Shaping a nanobody to a charged surface of ChaB

The cation transport regulator ChaB poses a problem of mixed chemistry. Its largely helical binding site sets acidic and basic side chains beside aromatic rings, so a binder must cover nonpolar surface without stranding nearby charges away from water. The binder here is a nanobody, and all structures and binding outcomes described are computed predictions, not measurements.

Target sequence: MPYKKTDDLPSAVKDNLPDHAQEIYMAAFNNAWEEYRNPEKRRDDASHEETAHRVAWAAVKNKYEKDEETGNWKKKSE

Starting nanobody: QVQLVESGGGLVQVGGSLRLSCVVSGSVFVILAMGWYRQAPGKRREMVADIDFDGDTTYAGSVKGRFTISRDNAKKTSYLQMNNVKPEDTGVYYCRLLSLDDYWGQGTQVTVSS

Residues are numbered sequentially along each chain, not by an antibody scheme. The nanobody initially meets the target with all three binding loops (CDR1, CDR2 and CDR3) and part of its framework. Each round makes one or more swaps in the running best and is judged against it.

Round 1. Leu100Tyr alters a CDR3 residue that rests against the target's Pro10 and His53 and shares a backbone hydrogen bond with its Ala12. Predicted binding is sharply reduced. The variant has no reliable placement on the target, so its contacts cannot be read, but a rigid phenol ring may need more room than this spot offers.

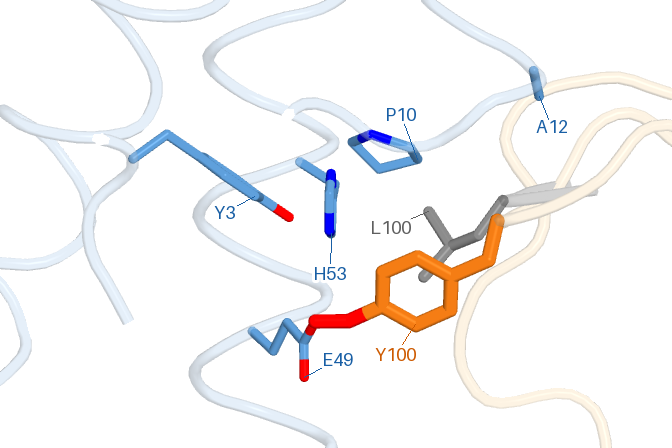
Leu100Tyr near the target's Pro10, Ala12 and His53, with the old side chain gray, the new one orange and target residues blue. The close-ups each come from a single predicted structure, whose polar contacts are dashed; the discussion ignores those that don't recur across predictions.

Round 2. Leu100Gln puts a flexible amide in place of the same leucine. The swap is disfavored by the calculation, and no dependable binding geometry emerges. A long side chain with a polar tip is perhaps a poor match for the rings of the target's Pro10 and His53.

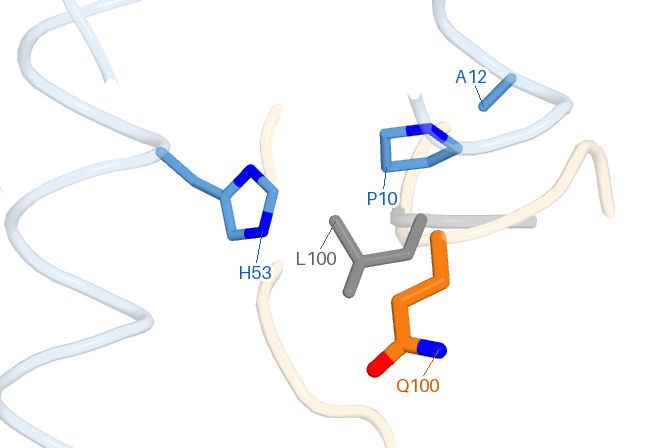
Leu100Gln with the target's Pro10, Ala12 and His53.

Round 3. Asp50Pro replaces a CDR2 carboxylate that forms a salt bridge with the target's Lys66. It is expected to reduce affinity. The position of the bound variant is uncertain. Proline removes the charge and also constrains the backbone, and either effect could be responsible.

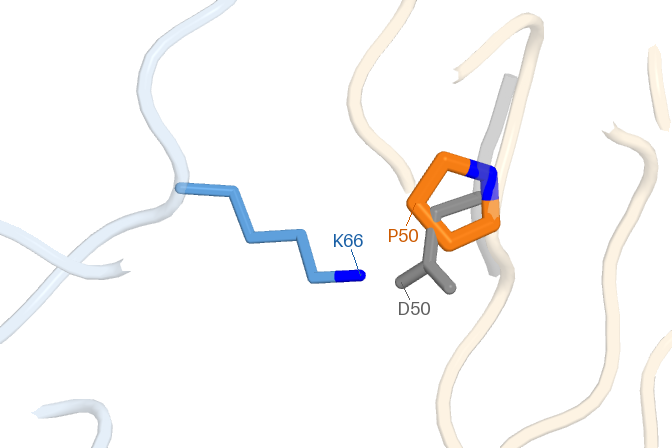
Asp50Pro and the target's Lys66.

Round 4. Leu100Phe offers the target's Pro10 and His53 a purely nonpolar ring in place of leucine. The modelled interface deteriorates severely, leaving no trustworthy arrangement of the two proteins. Since phenylalanine fares as poorly as tyrosine, the likely obstacle is the ring itself rather than the hydroxyl.

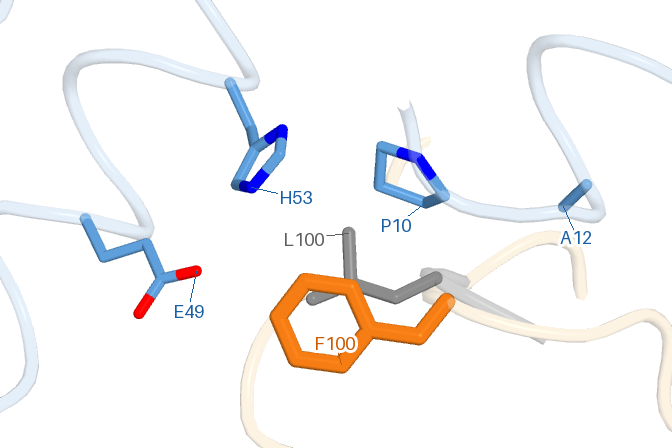
Leu100Phe among the target's Pro10, Ala12, Glu49 and His53.

Round 5. Thr58Lys lengthens a CDR2 residue that only grazes the target's Lys66 and Glu68. Predicted binding is reduced, and the complex is too uncertain to show new contacts. Although lysine could in principle pair with the glutamate, repulsion from the target's own lysine may outweigh that attraction.

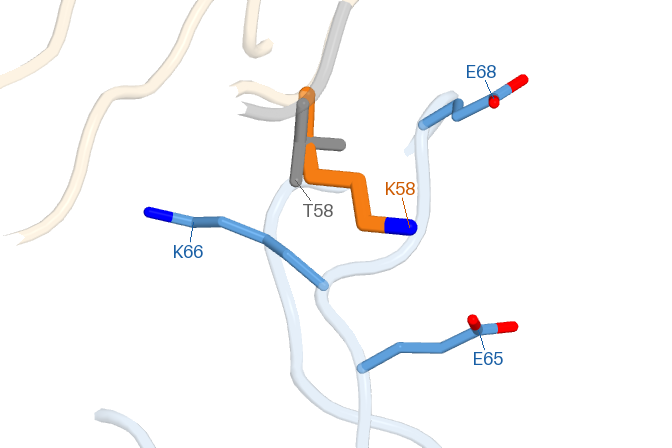
Thr58Lys near the target's Glu65, Lys66 and Glu68.

Round 6. Leu100His sets a smaller, polar ring where leucine meets the target's Pro10 and His53. The calculation disfavors it, though less strongly than the larger aromatics, and finds no convincing placement. That ordering is consistent with limited space at this position.

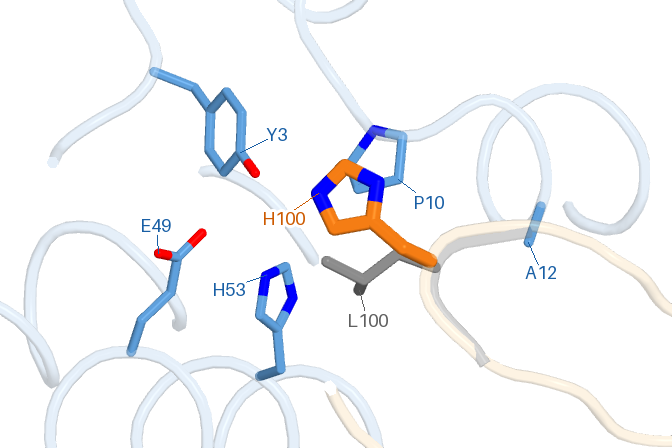
Leu100His with the target's Tyr3, Pro10, Ala12, Glu49 and His53.

Round 7. Tyr59Trp enlarges a CDR2 residue in marginal contact with the target's Glu68. Predicted binding is greatly reduced, and the variant lacks a well-defined bound position. So slight an original contact does not explain the loss. The starting nanobody remains the running best.

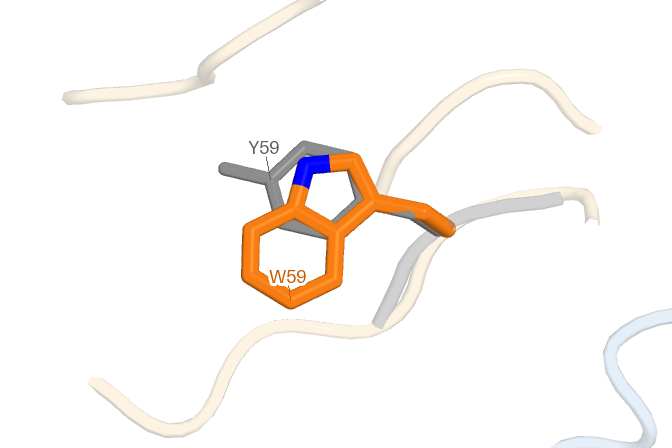
Tyr59Trp laid onto the earlier design's pose, with no target residue close enough to draw.

Round 8. Ala33Gln/Leu100Thr combines two swaps. In CDR1, Ala33 has no consistent contact with the target, while Leu100 lies against the target's Pro10 and His53. The modelled interface improves, and the pair becomes part of the running best. Gln33 hydrogen-bonds to the target's Lys66, and Thr100 retains leucine's packing and the backbone bond to the target's Ala12. Elsewhere, the binder's Phe29 gains contact with the target's His53 and the binder's Asp52 bonds to the target's Trp57, while the backbone of the binder's Ile31 releases the target's Arg54. A new polar contact and a compact residue at 100 may both help, but neither swap can be credited alone.

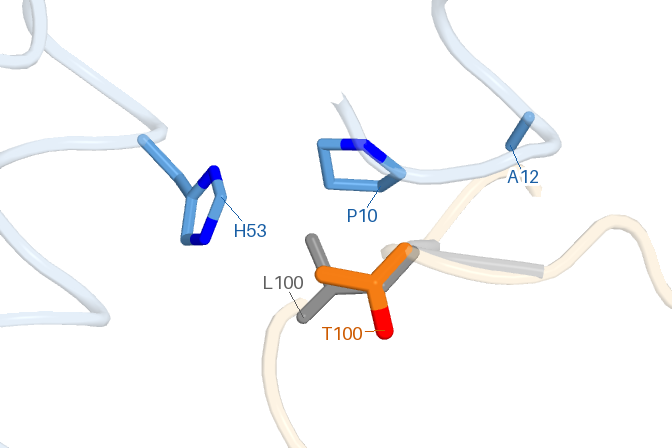
Leu100Thr, one of the paired swaps, with the target's Pro10, Ala12 and His53.

Round 9. Phe53Glu exchanges a CDR2 ring, which lies against the target's Arg54 and Trp57, for an acid. The swap is expected to reduce affinity and is dropped. Glu53 still touches the arginine and forms a salt bridge with it, but loses the tryptophan. An exposed ion pair apparently cannot repay the loss of aromatic packing.

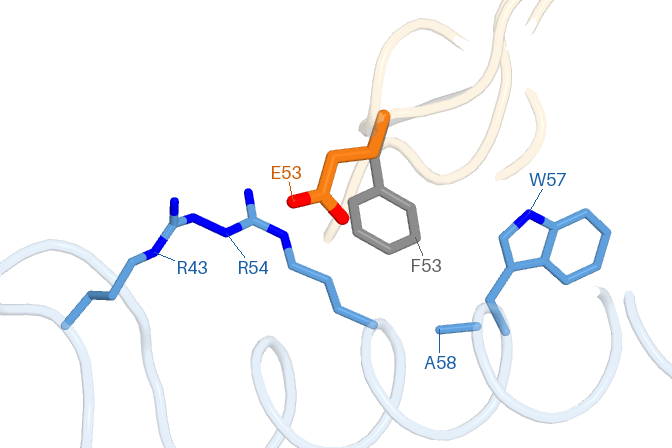
Phe53Glu near the target's Arg43, Arg54, Trp57 and Ala58.

Round 10. Phe29Leu trims a CDR1 residue that touches the target's Ala46, Glu49 and His53. Predicted binding is improved, and the swap is carried forward. Leu29 keeps only the contact with Glu49, while the binder's neighboring Val30 now reaches the target's His53. The smaller side chain may let the loop settle more comfortably against the helix.

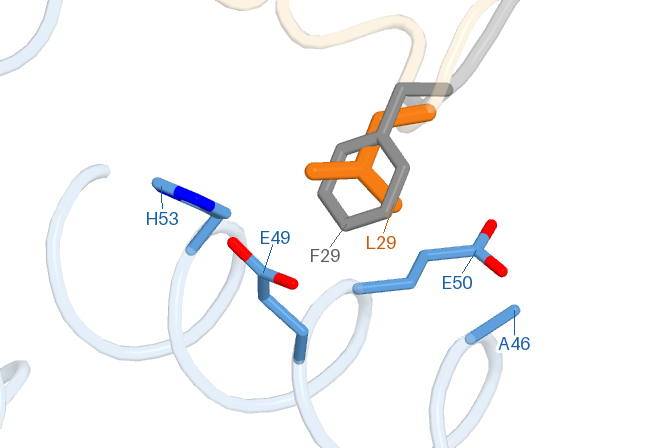
Phe29Leu with the target's Ala46, Glu49, Glu50 and His53.

Round 11. Phe53Tyr adds a hydroxyl to the ring that meets the target's Arg54 and Trp57. Predicted binding is essentially unchanged, so phenylalanine stays. Tyr53 preserves both contacts and adds a hydrogen bond to the arginine's backbone. The ring seems to be what matters, with the extra bond perhaps only replacing one to water.

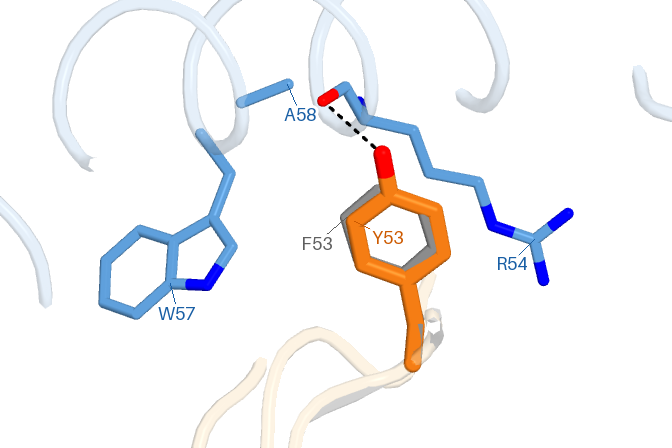
Phe53Tyr beside the target's Arg54, Trp57 and Ala58.

Round 12. Asp52His changes a CDR2 residue that hydrogen-bonds to the target's Trp57 and lies along its Lys61, forming a salt bridge. The calculation strongly disfavors the swap. His52 touches the target's Lys61 and Trp73 but makes neither polar interaction, and the binder's Gln33 loses its bond to the target's Lys66. The bulkier ring plausibly crowds this part of the interface.

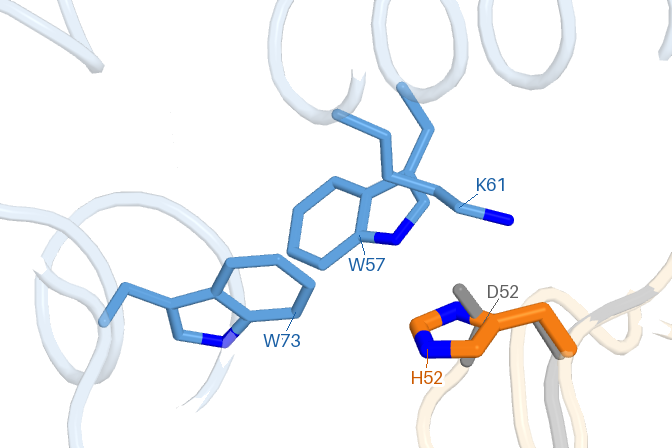
Asp52His among the target's Trp57, Lys61 and Trp73.

Round 13. Ser99Pro stiffens CDR3 at a residue that just brushes the target's Ala12. The modelled interface deteriorates markedly. Pro99 gains a backbone hydrogen bond to the target's Val13 and presses against Val13 and Trp57, while the binder's framework Met47 loses contact with the target's Gly71. The local gains do not explain the result, though proline may force the loop, and with it the nanobody, into a less suitable position.

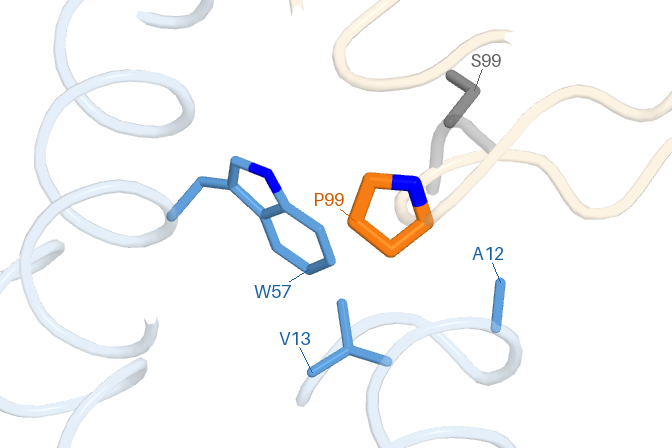
Ser99Pro with the target's Ala12, Val13 and Trp57, the old binder laid onto the new pose.

Round 14. Gln33Trp puts a large indole where glutamine hydrogen-bonds to the target's Lys66. It is expected to reduce affinity greatly. Trp33 rests against the target's Trp57, but the bond to lysine disappears. The binder's Asp52 also loses its bond to the target's Trp57, and the binder's Met47 leaves the target's Gly71. The indole is probably too large to fit without displacing its neighbors.

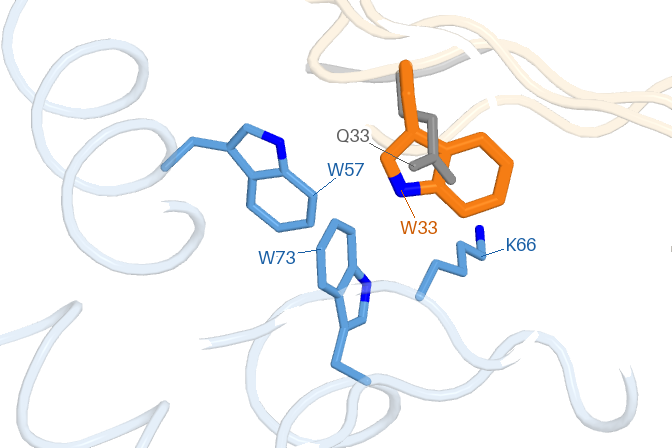
Gln33Trp near the target's Trp57, Lys66 and Trp73.

Round 15. Tyr59Trp returns, now in a running best carrying Leu29, Gln33 and Thr100, where the tyrosine still only skims the target's Glu68. Predicted binding is about unchanged, and the swap is not kept. Trp59 is just as peripheral, although the binder's Met47 gains contact with the target's Lys66. The contrast with round 7 suggests that a swap's effect can depend on the surrounding design.

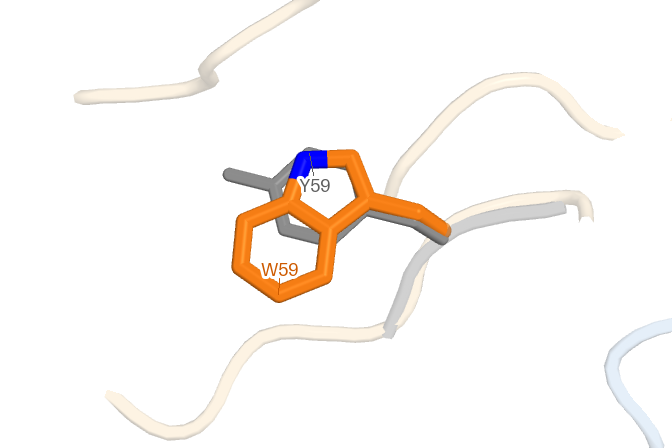
Tyr59Trp, with no target residue near enough to be drawn.

Round 16. Leu29Arg/Leu98Pro replaces a CDR1 leucine touching the target's Glu49 and a CDR3 leucine touching its Ala12 and Trp57. Predicted binding is drastically reduced, and no credible complex is obtained. Arginine might suit the nearby acids yet be too long, while proline could distort CDR3 and give up packing on the tryptophan. Their effects cannot be separated.

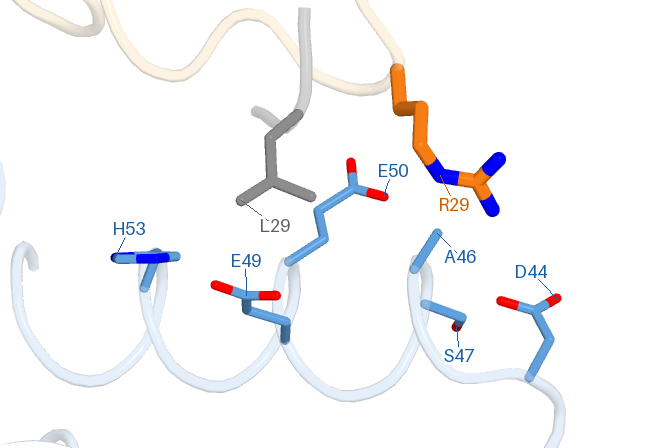
Leu29Arg laid onto the earlier design's pose, near the target's Ala46, Glu49, Glu50 and His53.

Round 17. Asp52Gly removes the side chain that hydrogen-bonds to the target's Trp57 and pairs with its Lys61. The swap is favored by the calculation and joins the running best. Gly52 scarcely reaches the lysine, but the binder's Gln33 now hydrogen-bonds to the target's Trp57 and lies against both Trp57 and Trp73. In exchange, the target's Lys66 loses its bond to the binder's Gln33 and its salt bridge with the binder's Asp50, and the binder's Leu32 leaves the target's His53. Taken with the histidine result, this suggests that space at 52 matters more than charge, perhaps because it lets the glutamine reach the tryptophans.

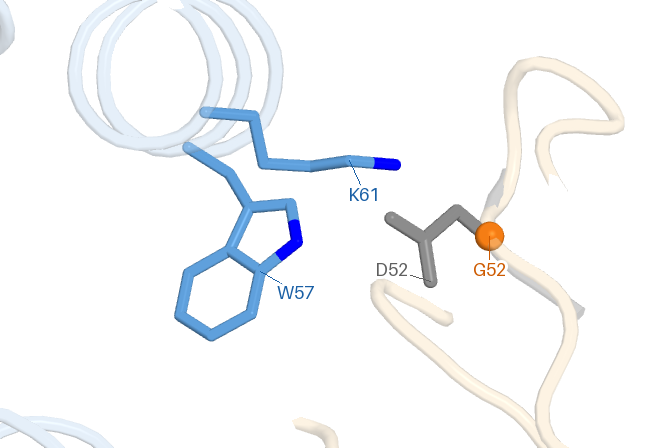
Asp52Gly with the target's Trp57 and Lys61.

The best design overall carries Phe29Leu/Ala33Gln/Asp52Gly/Leu100Thr. Its predicted binding is much improved over the start, although the modelled interface is only moderately certain.

Final nanobody: QVQLVESGGGLVQVGGSLRLSCVVSGSVLVILQMGWYRQAPGKRREMVADIGFDGDTTYAGSVKGRFTISRDNAKKTSYLQMNNVKPEDTGVYYCRLLSTDDYWGQGTQVTVSS

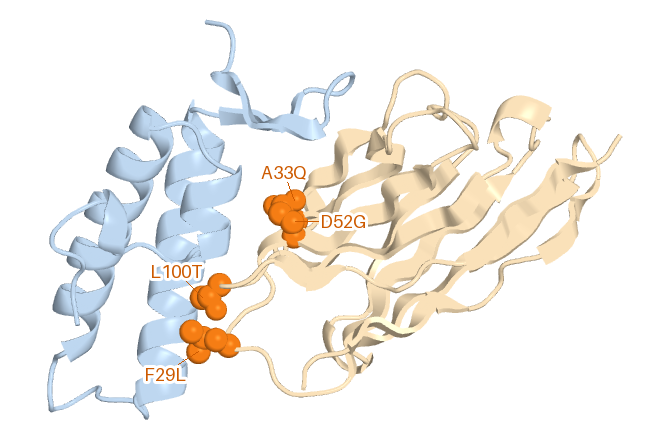
The final complex, with the target pale blue, the binder pale orange and side chains that differ from the start as orange spheres.

The predictions favor a binder that covers the target's Trp57 without crowding it. The binder's Leu32, Gln33, Phe53 and Leu98 all meet this ring, with an aromatic side chain preferred at 53, glutamine over tryptophan at 33, and glycine at 52. Against the target's Glu49, Glu50 and His53, modest aliphatic residues at binder positions 29 and 30 suit the model. Position 100 appears to need a compact side chain, such as threonine or leucine, beside the target's Pro10 and His53, with its backbone bonded to the target's Ala12.

Polar contacts surround this core in the final model, though these were not tested individually. The binder's Asp54 and Asp56 pair with the target's Lys61, and its Lys64 with the target's Glu68. The binder's Tyr37 bonds to the target's Lys66, its Asp101 to the target's Ser11, and its Arg96 and Asp102 to the target's Asn16. The calculations argue against rings or glutamine at binder position 100, histidine at 52, glutamate at 53, lysine at 58, and proline at 50 or 99. On this surface, they tend to favor side chains that fit the available room over those that simply add bulk or charge.